# A nanobody against a polymerase beta nucleotidyltransferase domain

The surface this nanobody covers combines a helix near the target's N-terminus, a neighbouring loop and a strand near the C-terminus. The target is a polymerase beta nucleotidyltransferase domain-containing protein from the Bacteroidota/Chlorobiota group. All structures and binding effects here are computed, not measured, and may be mistaken.

Target sequence: MTKRKSEILSAITERLVKQFSPSKIYLFGSYAWGIPTKESDIDILILLSESIEPKARRAATAYKALRDFTDFPIDILVRTSEEFVPYSKVAATLHYKIANQGIVLYEE

Starting nanobody: QVQLQESGGGLVQAGGSLRLSCAASGNTLSIYIMGWYRQAPGKEREFVAAINDGGGANYADSVKGRFTISRDNAKNTVYLQMNSLKPEDTAVYYCASTIDLYWGQGTQVTVSS

Predicted complex (target, then binder):
Amino acid sequence: MTKRKSEILSAITERLVKQFSPSKIYLFGSYAWGIPTKESDIDILILLSESIEPKARRAATAYKALRDFTDFPIDILVRTSEEFVPYSKVAATLHYKIANQGIVLYEE
Amino acid sequence: QVQLQESGGGLVQAGGSLRLSCAASGNTLSIYIMGWYRQAPGKEREFVAAINDGGGANYADSVKGRFTISRDNAKNTVYLQMNSLKPEDTAVYYCASTIDLYWGQGTQVTVSS
């Protein structure tokens, strides 16, 4: 028996909350605003209040934290409020779409 | 497994309203996201609305301001309130557990001019 994808995503979300203590986690992409298929990636944005690390290092930390979750592909962005909020107000950007059409998986 | 059952479709005049329901049964643990999709004859299925387990919702641009998605987690039921209906809203409406790719059988909505 295999766990449902939603149960696995719940566990992933809990792991990321422990790793980052984020202010919010968004689901975006086809699972949020399109027609997902079994081949579709799950797209996640982790929103932090602050961070001293560059974006690439934060993403690497997230992928390392999830290395034992191999059931489906996951794309991860990790952003601070300073990096996210200005672009979330600019139409035609991904961040705007995430802020307005993303699905909240977790909120502090 | 999750089973999804839509109801509330029908024939309505333009400008009218309908309320669709989707009851989820079976193993419903950790259903984060429920959604409504629609498919008009000869067209691809398209996204209409989605709602998370905390009530946060998002909508396709074509229905924003006219449709409202809501959920009753105690009943494992999701609703779509459709107001100011237009002939272009005519379609089969499907409820979905989008993460797990479970689909209902669909309910027909026909909006006459």

Residues are numbered sequentially along each chain, without an antibody numbering scheme. Every mutation is in the binder, and each mutant is compared with the template, the best design so far.

## CDR3 against the helix and loop

Q: Tighter or looser binding after Y102R?

A: Far looser, the prediction says. Y102 only grazes target R4, and with arginine there is no reliable pose. Repulsion between the two arginines is plausible, but there is no structure to confirm it.

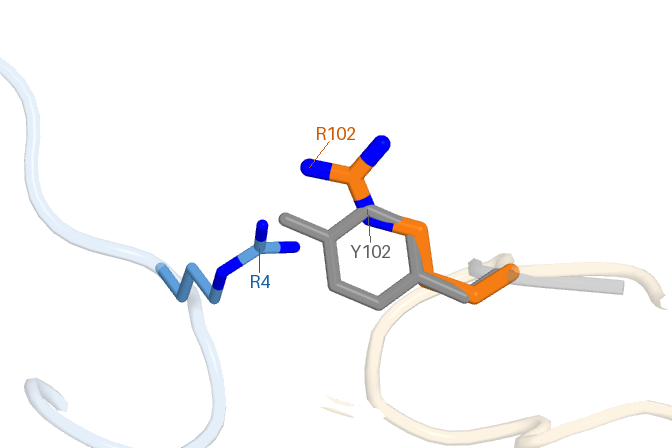
Y102R beside target R4, with the old side chain gray, the new one orange and target residues blue. Only one of the repeated predictions is pictured each time, with dashes for its possible hydrogen bonds; the discussion ignores those that don't recur across predictions.

Q: True or false: T98I would cost the binder some predicted binding.

A: False; it gains. T98 brushes target Y31 and P36, whereas isoleucine rests against Y31, and binder N27 now packs against target R4. A larger, nonpolar side chain probably suits the aromatic ring better. T98I joins the template.

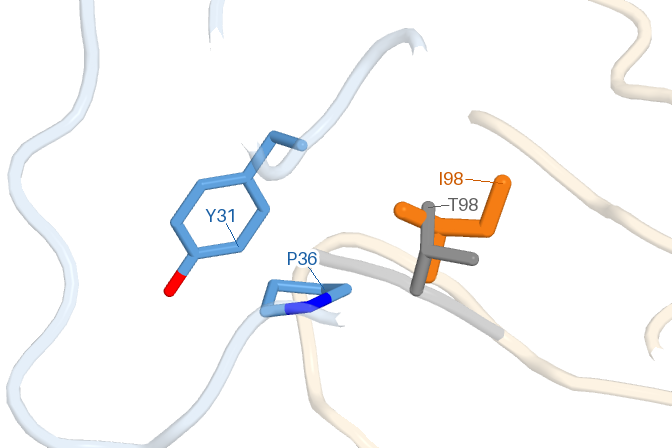
T98I with target Y31 and P36.

Q: Does L101V weaken or strengthen predicted binding?

A: Neither; it's steady. Valine is shorter than leucine but still reaches P36, T37 and K38 in the target loop. The template keeps leucine.

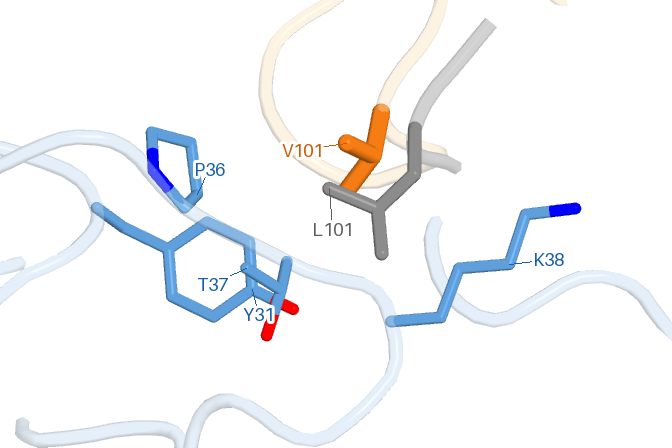
L101V with target Y31, P36, T37 and K38.

Q: Quick sanity check on D100S: predicted gain, loss, or wash?

A: A large loss. D100 lies against target R4 and S6, and hydrogen-bonds to the K5 and S6 backbone and the S6 side chain. With serine, no dependable pose emerges. A carboxylate suits the exposed backbone NH groups at the start of a helix, and short, neutral serine probably cannot replace it.

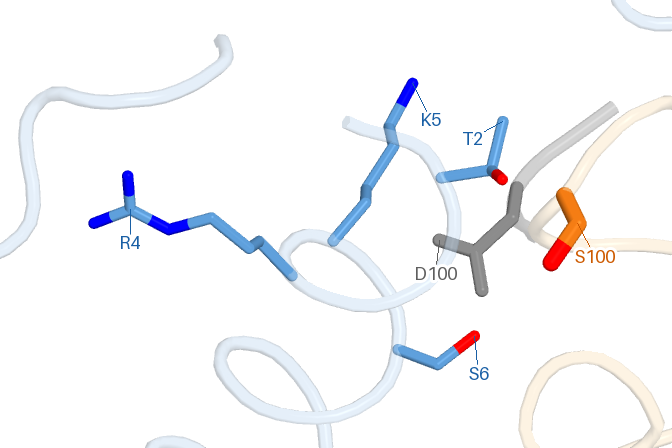
D100S with target R4, K5 and S6.

Q: Tighter or looser after L101A?

A: Looser, as modelled. Alanine keeps target T37 but loses P36 and K38. Binder Y37, D100 and W103 pick up contacts with that loop, evidently too little to compensate. Valine seems big enough here, and a lone methyl too small.

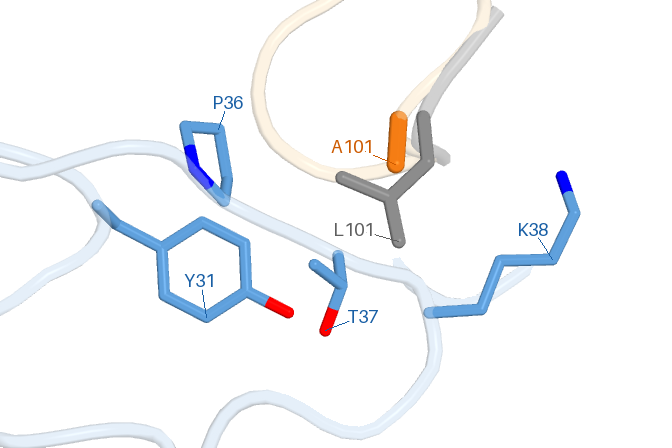
L101A with target P36, T37 and K38.

Q: True or false: I99F would cost predicted binding.

A: True, a great deal. I99 nestles against target K5, S6 and L9, and phenylalanine adds L27, Y31 and L105. However, binder N27, I98 and D100 lose their packing on target R4, Y31 and S6, respectively. The ring may reach deeper at the price of displacing its neighbours.

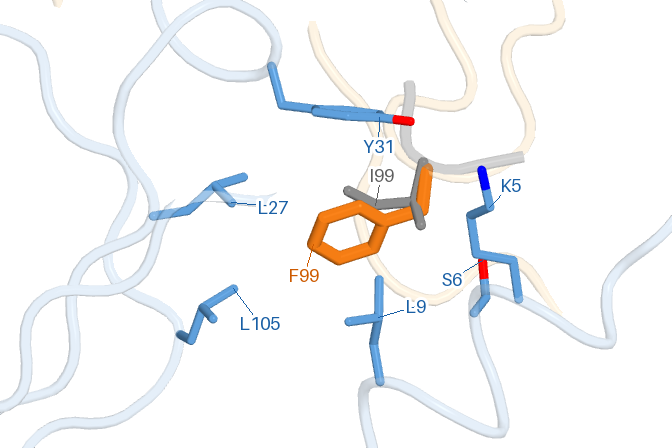
I99F with target K5, S6, L9, L27, Y31 and L105.

## CDR1 along the helix

Q: Does Y32L weaken or strengthen predicted binding?

A: It strengthens it. Y32 lies against target S6 and L9, while leucine makes no lasting contact. Instead, binder L29 gains packing on target S10, so removing the bulky ring may let CDR1 settle better on the helix. Y32L is carried forward.

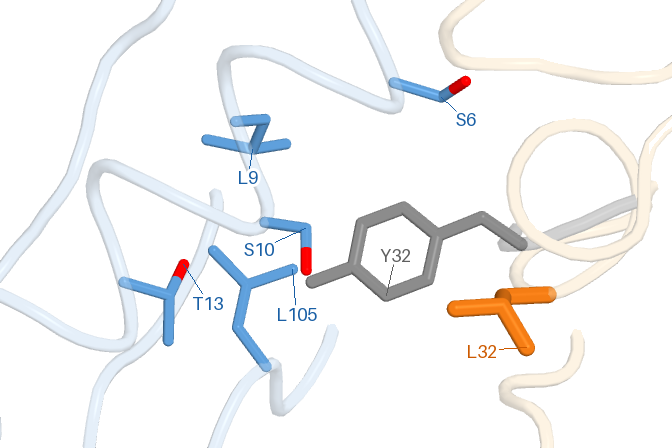
Y32L with target S6, L9 and S10.

Q: Quick check on L29S with I31L: predicted gain, loss, or wash?

A: Loss. L29 covers target E7 and S10, whereas S29 offers only a backbone hydrogen bond to R4. Position 31 goes from no stable contact to skimming target R4. Binder N27 trades packing for a backbone bond to that arginine, and binder S30 engages target S6 and E7. CDR1 appears to shift, though this pair cannot tell us which mutation is responsible.

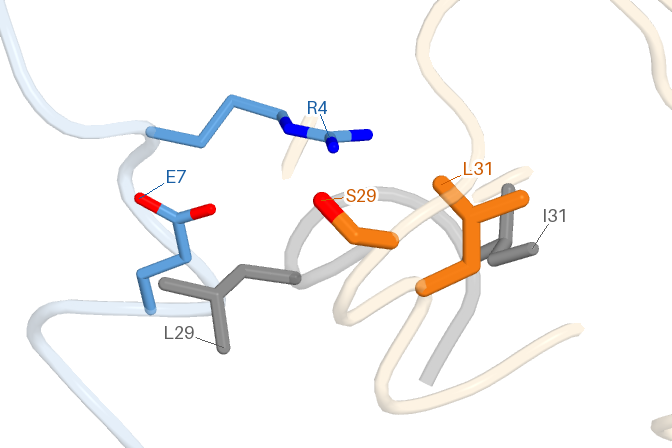
L29S and I31L near target R4 and E7, with the old binder overlaid on the new pose.

Q: Tighter or looser after L29T alone?

A: Looser, by prediction. Like serine, threonine gives up target E7 and S10 for a backbone bond to R4, and binder N27 and S30 rearrange as before. Leucine's nonpolar reach therefore seems worth more than the new hydrogen bonds.

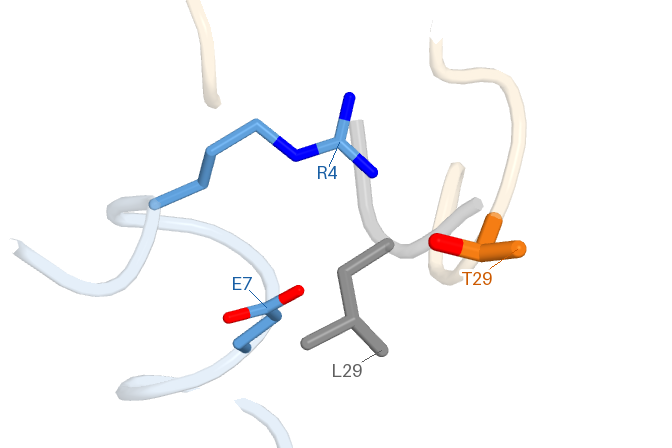
L29T near target R4 and E7, with the old binder overlaid on the new pose.

## CDR2 beside the strand

Q: True or false: N58H with Y59N would cost predicted binding.

A: False; the pair gains. Histidine keeps asparagine's hydrogen bonds to the backbone of target A32 and Q101 and its packing on Q101, and also reaches I103. Position 59 loses a faint touch on target Q101. A small polar ring could serve both bonding and packing, but neither mutation is tested alone. Both enter the template.

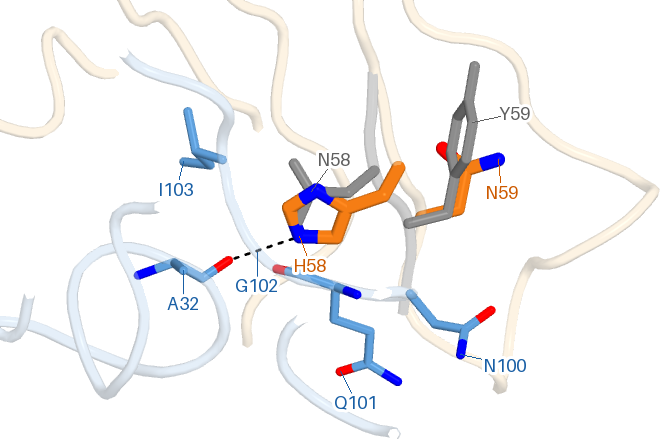
N58H and Y59N with target A32, Q101 and I103.

## Across the three loops

Q: Does N27R, in CDR1, weaken or strengthen predicted binding?

A: It weakens it. N27 packs against target R4 and hydrogen-bonds to E7. Arginine keeps the packing and forms a salt bridge with E7, but brings positive charge close to R4, while binder L29 loses target E7. Those costs seem to outweigh the bridge.

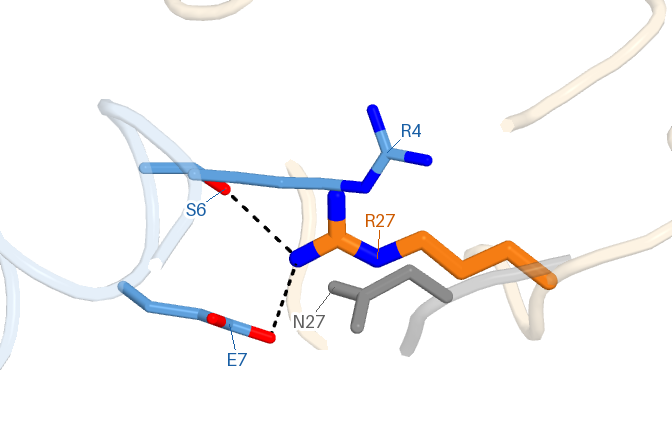
N27R with target R4, S6 and E7.

Q: Quick check on S30R with L101V: predicted gain, loss, or wash?

A: Loss. S30 hardly meets target R4 and S6, whereas arginine engages S6, E7 and S10 and forms a salt bridge with E14. V101 keeps leucine's loop contacts. Binder N27 and L29 exchange packing on target R4 and E7 for backbone bonds to R4, binder L32 meets target S6, and binder F47 leaves target W33. Since L101V was neutral on an earlier template, suspicion falls tentatively on S30R.

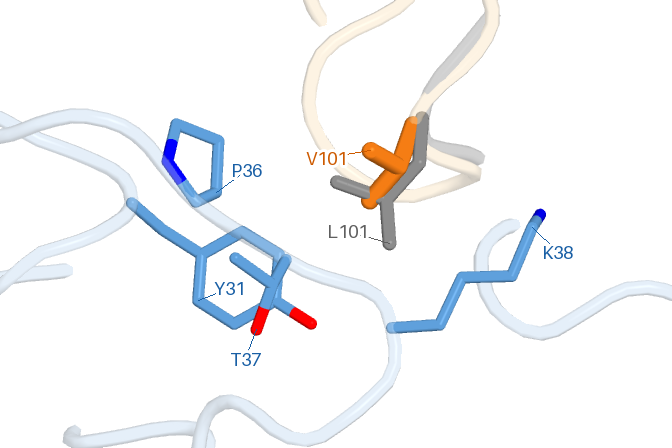
L101V with target P36, T37 and K38.

Q: Tighter or looser after S30P?

A: Looser, in the model. Serine's slight touch on target R4 and S6 shrinks to R4 alone, and binder N27 stops packing on that arginine. The contacts explain little, though proline's rigid backbone may reshape CDR1.

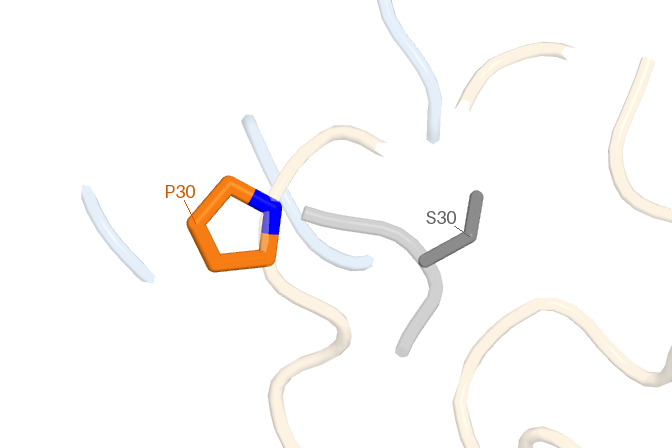
S30P, with the old binder overlaid on the new pose and no target residue close enough to draw.

Q: True or false: I33L in CDR1 with I99L in CDR3 would cost predicted binding.

A: True, and heavily. Position 33 still meets target I103, but position 99 keeps only S6, exchanging K5 and L9 for Y31. Binder N27, L29 and D100 also lose packing at the helix end, despite a new bond from binder Y37 to the target G34 backbone. Leucine is isoleucine's size but branches differently, so shape probably matters, at one position or both.

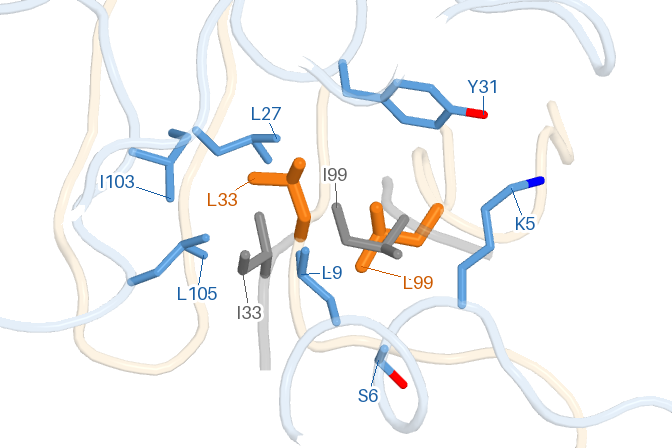
I99L and I33L with target K5, S6, L9, Y31 and I103.

Q: Does N27Q with H58W weaken or strengthen predicted binding?

A: It weakens it greatly. Q27 loses the hydrogen bond to target E7 and barely reaches R4. W58 retains target I103 but loses the Q101 packing and both backbone bonds. Binder L29 and F47 also let go of target E7 and W33. Both replacements may be too large for their polar contacts, and the blame cannot be divided.

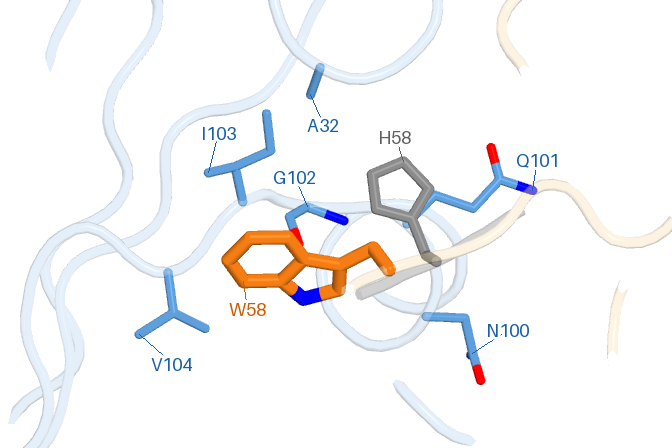
H58W with target A32, Q101 and I103.

Q: Quick check on I31L with L101K: predicted gain, loss, or wash?

A: A large loss. Neither residue at 31 holds a target contact. K101 replaces packing on target P36, T37 and K38 with a hydrogen bond to the T37 backbone. Lost nonpolar contact would fit the alanine result, but I31L is never tested alone and may contribute.

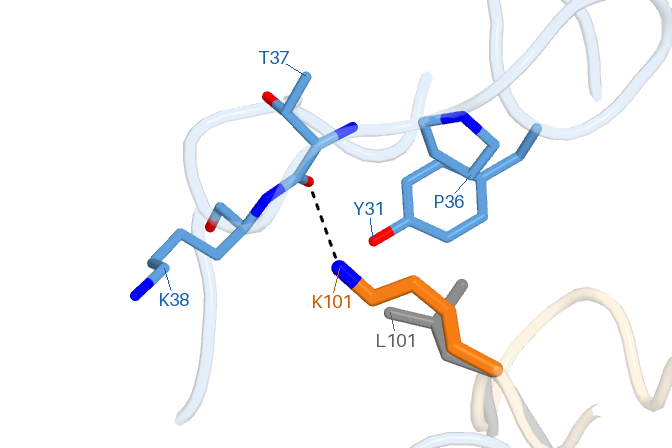
L101K with target P36, T37 and K38.

## The whole interface

The best design carries Y32L, N58H, Y59N and T98I. Its predicted binding is far better than the start's, and its interface is modelled with confidence.

Final sequence: QVQLQESGGGLVQAGGSLRLSCAASGNTLSILIMGWYRQAPGKEREFVAAINDGGGAHNADSVKGRFTISRDNAKNTVYLQMNSLKPEDTAVYYCASIIDLYWGQGTQVTVSS

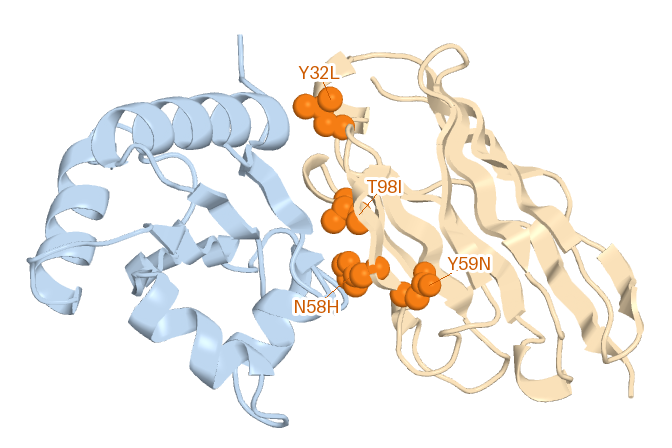
The final complex, with the target pale blue, the binder pale orange and side chains that differ from the start as orange spheres.

What does this target want? In CDR3, the predictions favor aspartate at 100 for the start of the target helix, with isoleucines at 98 and 99 against target Y31 and L9. Position 101 needs leucine or valine for the target's P36–K38 loop.

In CDR1, they favor asparagine at 27 between target R4 and E7, leucine at 29 along the helix, serine at 30, and leucine over tyrosine at 32. In CDR2, histidine at 58, paired with N59, combines backbone bonds with packing on target I103. Binder I33, A50 and N52 also hold that strand, while framework Y37, R45 and F47 cover target I35 and W33, though none of these is probed alone.

The predictions disfavor arginine near target R4, a ring at binder position 99, serine at 100, alanine at 101, small polar residues at 29 and proline at 30. Extra contacts are no reliable gain when they come at the expense of existing packing.